The starting design is a nanobody that rests against the target, an antibiotic biosynthesis monooxygenase from Myxococcia, mainly through its CDR2 loop, with help from CDR3. The structures and outcomes described here are all computed, and none has been confirmed by experiment.

Target sequence: MPDSRVRVVARFAVKPEFIDAFIEAARRTMVEPTLGEPGCIEYDLCQDQAEPGRFAMIETWESADALAVHLAQESLQQAVGALMHMAAEPPTVQRLASISSAD

Starting nanobody: QVQLQESGGGLVQAGGSLRLSCAASGTIDSIGEAGWYRQAPGKERELVASINFLDLIKYADSVKGRFTISRDNAKNTVYLQMNSLKPEDTAVYYCAVVLDWGNMGPDAERYWGQGTQVTVSS

The predicted pose of the binder on its target:
């Protein structure tokens, strides 16, 4: 069965001195606003259990169109820009199609 | 050195469509942000659309819903799909890139293409 949902994994490597600040800012400026957006099914900021400076945003969007609207939000652009000085390396983003969870 | 080659401009009637392409070449590790700017005669150059390496997108209000920016990382190419063109869209369109992922604001160093003319006749 085709699945119109888009999965996203965004990864951040955060400088050690900014870990707590990153968590607070990312929750307030990225997670909380995004959970209220149309078509957002999952938006979960996760921390690596072995390397505390490494994070992933685990996302599920109802459709490619819902993700496109999210990526064009001015508030998201401002939030990402404000967090960029905390990054130790360039963040990365993967767009994924589910192979195993198509019900 | 980074070289930018725009293509896809031309003359089109109002209501028509064009697709611009910007191919980047040279010594490139990564592109932080790529965008399209335009300049009409007697006006200042203005942002039309931009997309950064995280796929965050900006559009000028005047083109929202009509223009779509996209990129193909394998080809180091950025596209601008322009639909429902109006005479007011007539301008030279420039591709620009920022290489530094850590500094993509208004003061960032930008590499510019030579521009491609888009003319929309009524």

Numbering runs sequentially along each chain and follows no antibody scheme. In CDR2, F53 lies against the target's loop residues P90 and P91, L54 meets P91 and strand residue V93, and D55 forms a salt bridge with R95 on the same strand. The binder's L56 nestles among the target's helical residues L71, L76, Q77 and V80. Its neighbour I57 hydrogen bonds through its backbone to L71 and Q77, and K58 leans on Q77. From CDR3, W101 covers the target's M84, A87, E89, P90 and P91.

Every substitution is made in the nanobody. Each candidate is built from and compared with the reference, the best design so far, which is initially the starting design.

The first candidate carries K58L/W101L, and its predicted affinity falls below that of the reference. The model cannot place it reliably on the target. Leucine is much smaller than the tryptophan that spans the target's M84 to P91 patch, and it lacks the polar tip of the lysine beside Q77. Either loss could be responsible.

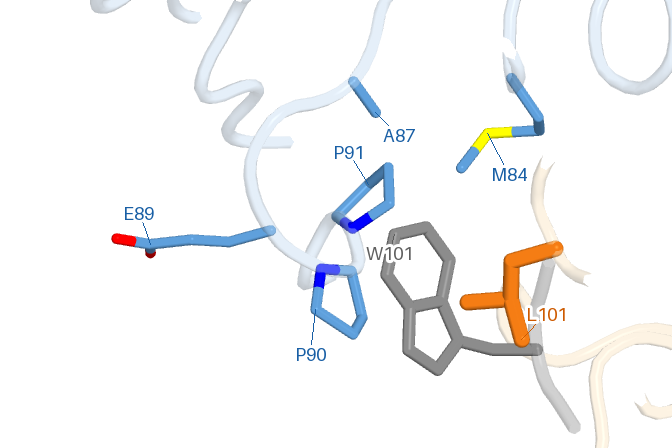
W101L is shown beside target residues M84, A87, E89, P90 and P91, with the old side chain gray, the new one orange and the target's residues blue. Here and below, any dashes link polar atoms that lie close in one sampled model; the discussion ignores those that don't recur across predictions.

For binding to the target, I57T/G102K is predicted to be highly beneficial, and this candidate becomes the reference. T57 keeps the backbone hydrogen bond to the target's L71 but loses the one to Q77, while the binder's L54 gains contact with T92. In CDR3, G102 only grazed the target's M84, and K102 now lies near its K15, a like charge. These contacts do not readily explain the gain, and neither substitution can be credited alone.

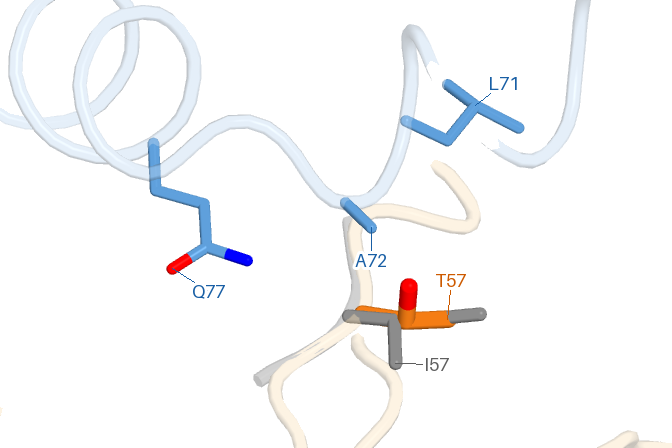
I57T is shown with target residues L71, A72 and Q77.

The L54F/L56K variant is expected to associate far less readily than the reference, and it has no dependable binding pose. Phenylalanine adds bulk where L54 meets the target's P91, T92 and V93, and lysine brings a charge into the largely nonpolar site of L56. Both could be disruptive.

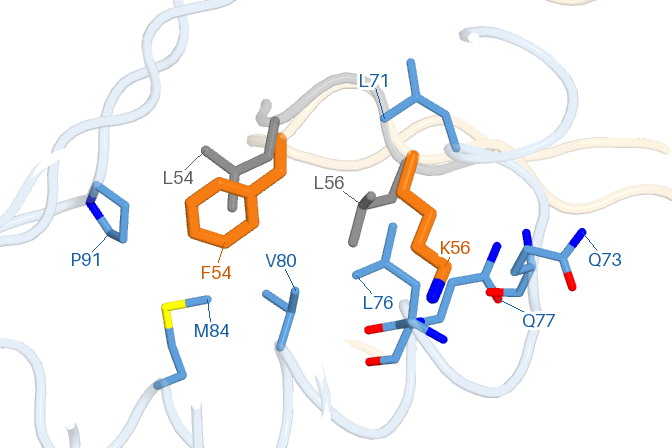
L54F/L56K, laid onto the reference pose, is shown with target residues L71, Q73, L76, Q77, V80, M84 and P91.

With L54H alone, modelled affinity drops steeply and the placement is again uncertain. A rigid, polar imidazole is probably a poor replacement for leucine against the hydrocarbon surfaces of the target's P91 and V93.

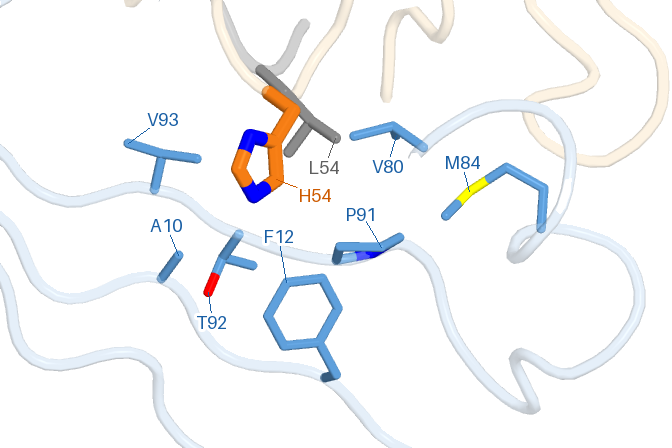
L54H is shown with target residues A10, F12, V80, M84, P91, T92 and V93.

L54M is roughly neutral for predicted binding, so the reference keeps its leucine. Methionine still touches the target's P91 and V93 and exchanges T92 for F12. Set beside histidine, it suggests that this site accepts some variation in shape if the side chain stays flexible and nonpolar.

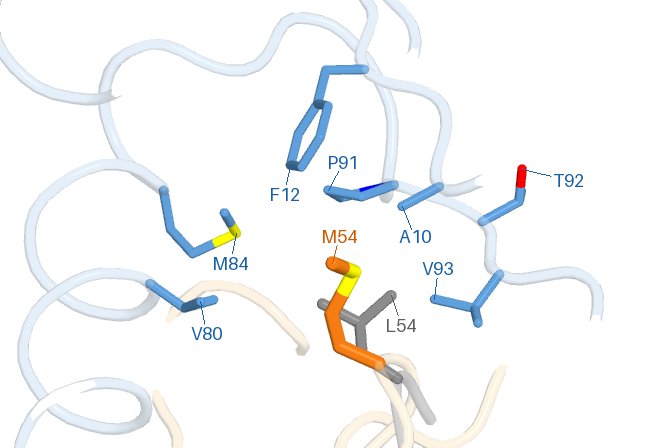
L54M is shown with target residues A10, F12, V80, M84, P91, T92 and V93.

The L56Y variant is computed to bind much less readily than the reference. Tyrosine touches the same target residues as leucine, L71, L76, Q77 and V80, but the binder's L54 loses T92. The larger ring may fit poorly and displace the loop, a reminder that having the same neighbours does not ensure the same fit.

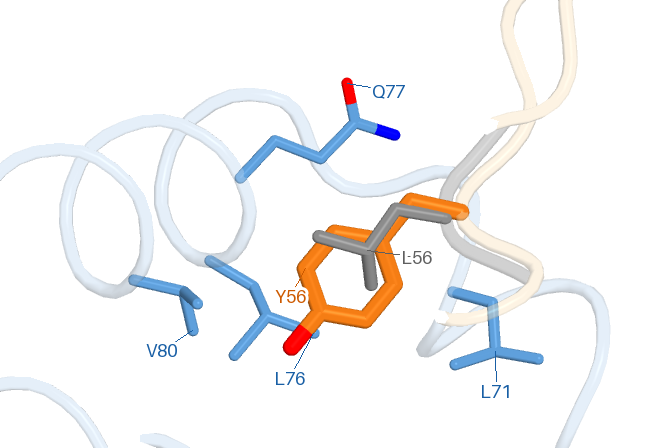
L56Y is shown with target residues L71, L76, Q77 and V80.

The candidate with D55S has lower predicted affinity than the reference. The salt bridge to the target's R95 disappears, and serine merely brushes L71. A small neutral hydroxyl apparently cannot replace a carboxylate opposite arginine.

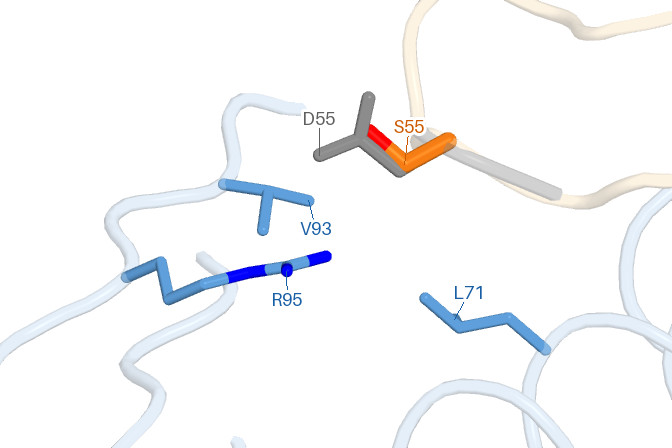
D55S is shown with target residues L71, V93 and R95.

L56I is detrimental to modelled binding. Isoleucine retains the target's L76, Q77 and V80 but no longer packs against L71, although the binder's T57 gains a hydrogen bond to the L71 backbone. Since the two side chains are isomers, shape is the likely cause: branching closer to the backbone seems to fill this site less well.

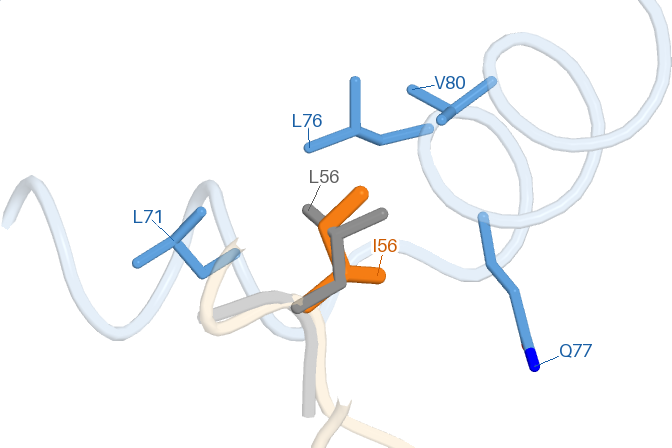
L56I is shown with target residues L71, L76, Q77 and V80.

The D55E/L56K variant is predicted to associate far less readily, and no trustworthy pose emerges. Glutamate preserves the charge that pairs with the target's R95, though on a longer arm, while lysine again puts a charge among the nonpolar helical residues. L56K is a plausible culprit, but the effect of glutamate alone remains unknown.

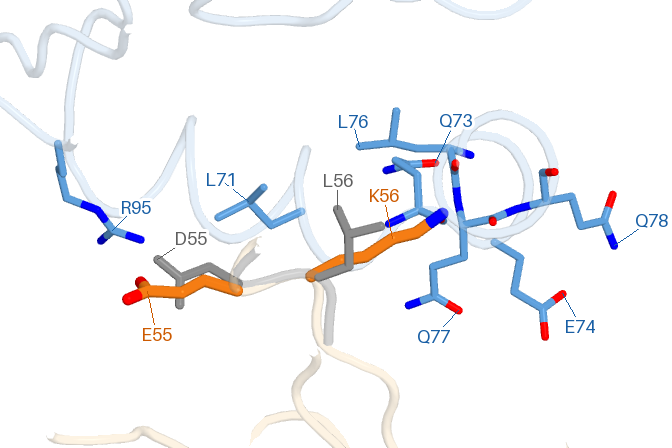
D55E/L56K, laid onto the reference pose, is shown with target residues L71, Q73, E74, L76, Q77, Q78 and R95.

With L54K/T57I, computed affinity is far below that of the reference, and the complex is poorly defined. Lysine places a charge where leucine met the target's P91 and V93, and isoleucine reverses part of the earlier successful pair. The result agrees with a nonpolar preference at position 54 but cannot establish the worth of T57.

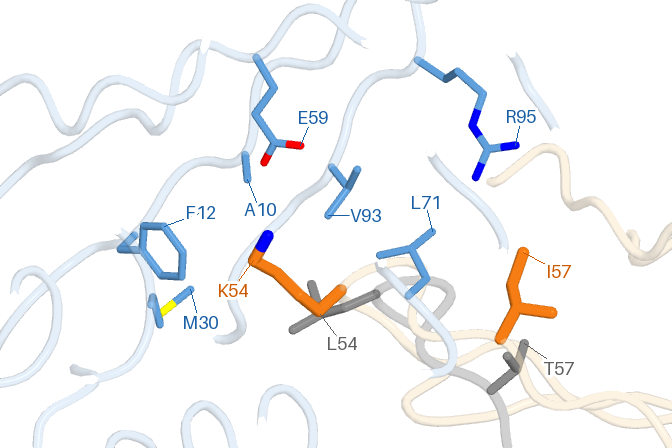
L54K/T57I is shown with target residues A10, F12, M30, E59, L71, V93 and R95.

For binding to the target, D55K is predicted to be strongly detrimental. Like serine, lysine gives up the salt bridge and only skims the target's L71. It also brings positive charge to a position that faced R95, which may explain why it costs more than serine does.

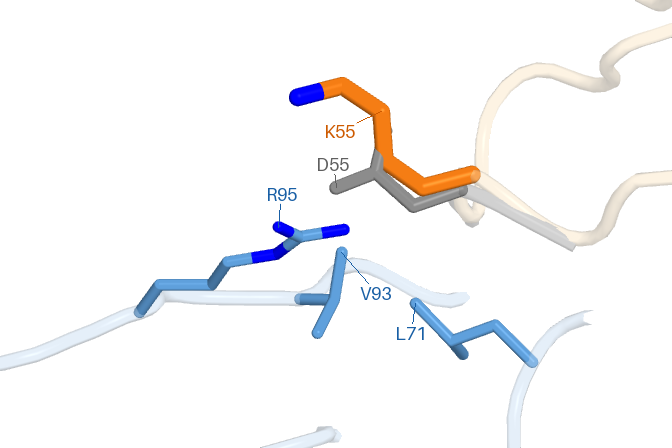
D55K is shown with target residues L71, V93 and R95.

The T57N variant is expected to engage the target much less readily than the reference. Asparagine maintains the backbone hydrogen bond to the target's L71 and adds contact with A72, while the binder's L54 loses T92. These small shifts hardly account for so large a decline. Threonine and the original isoleucine both branch next to the backbone, which may help hold the loop in shape.

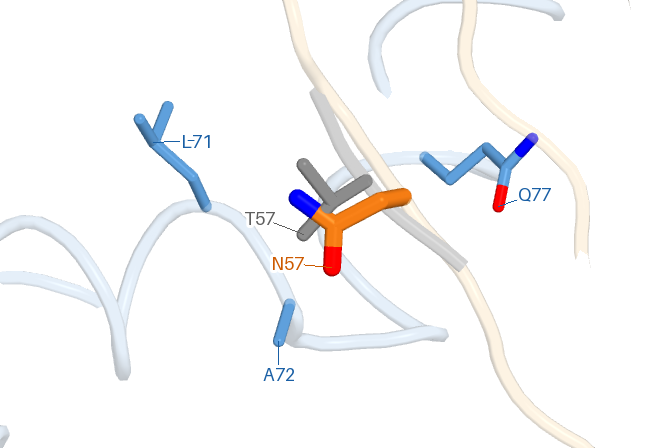
T57N is shown with target residues L71, A72 and Q77.

D55M/L56Y sharply lowers predicted affinity and leaves the nanobody without a convincing position. Methionine cannot form the salt bridge to the target's R95, and tyrosine at position 56 is already unfavorable alone. Nothing suggests that the extra nonpolar surface compensates.

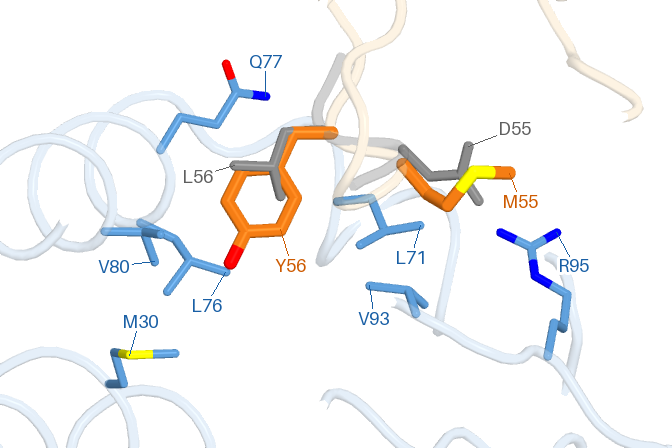
D55M/L56Y is shown with target residues M30, L71, L76, Q77, V80, V93 and R95.

F53L is beneficial for modelled binding and is carried forward into a new reference. In the preceding reference F53 rests on the target's P91, whereas leucine rests on P90. Next door, the binder's L54 releases T92 and gains F12 and V80. The smaller side chain may let its neighbour settle into the hydrophobic space between the target's strand and helix. The T92 contact, also lost with L56Y and T57N, thus appears dispensable in itself.

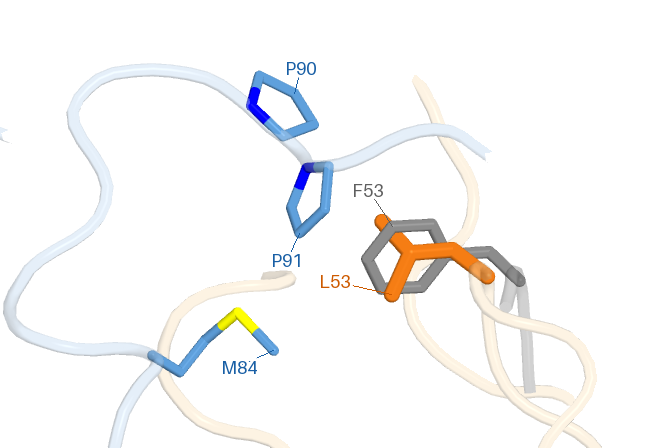
F53L is shown with target residues M84, P90 and P91.

The L54G/D55E variant is computed to associate far less readily than this reference, with no reliable pose. Glycine removes the side chain that packs against the target's F12, V80 and P91 and makes the loop more flexible. Glutamate lengthens a residue that now lies against L71 as well as pairing with R95. Lost packing is a likely cause, though the two effects cannot be separated.

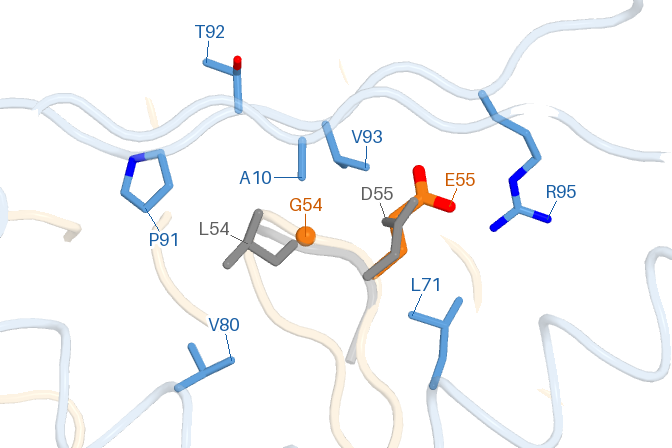
L54G/D55E, laid onto the reference pose, is shown with target residues A10, L71, V80, P91, T92, V93 and R95.

The candidate carrying L54T/K58E has greatly reduced predicted affinity, and its placement is unresolved. Threonine is shorter and more polar than the leucine facing the target's F12, V80 and P91, and glutamate reverses the charge beside Q77. Either or both may contribute.

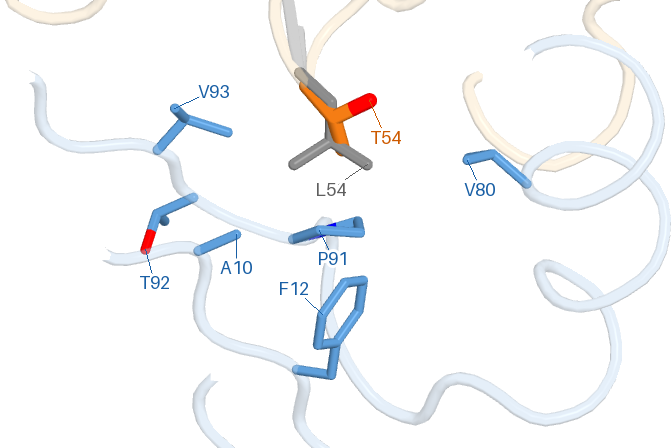
L54T is shown with target residues A10, F12, V80, P91, T92 and V93.

The best design overall is the starting nanobody with F53L/I57T/G102K. It is predicted to bind far better than the start, and its interface is modelled with confidence.

Final nanobody: QVQLQESGGGLVQAGGSLRLSCAASGTIDSIGEAGWYRQAPGKERELVASINLLDLTKYADSVKGRFTISRDNAKNTVYLQMNSLKPEDTAVYYCAVVLDWKNMGPDAERYWGQGTQVTVSS

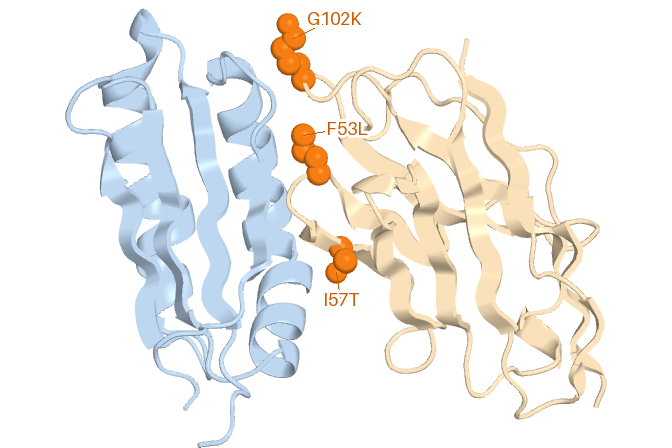
The whole final complex is shown with the target pale blue, the binder pale orange and the side chains that differ from the start as orange spheres.

Against this target, the predictions favor a CDR2 that presents well-fitted aliphatic side chains on either side of an acidic one. Binder position 54 takes leucine, facing the target's F12, V80 and P91, and methionine does about as well where tested. Position 55 favors aspartate, paired with R95. Position 56 favors leucine, whose shape suits L71, L76, Q77 and V80 better than isoleucine or tyrosine does. At position 53, beside P90, leucine is preferred to phenylalanine.

The binder's T57 supplies a backbone hydrogen bond to the target's L71 and is best kept with K102, since their benefit is seen only jointly. K58 against Q77 and W101 across the M84 to P91 patch are also worth retaining, although neither is tested alone. The predictions argue against histidine at 54, loss or reversal of the negative charge at 55, extra bulk or altered branching at 56, and asparagine at 57. Charges at 54 or 56, and very small residues at 54, also look unfavorable, though that evidence comes only from paired substitutions.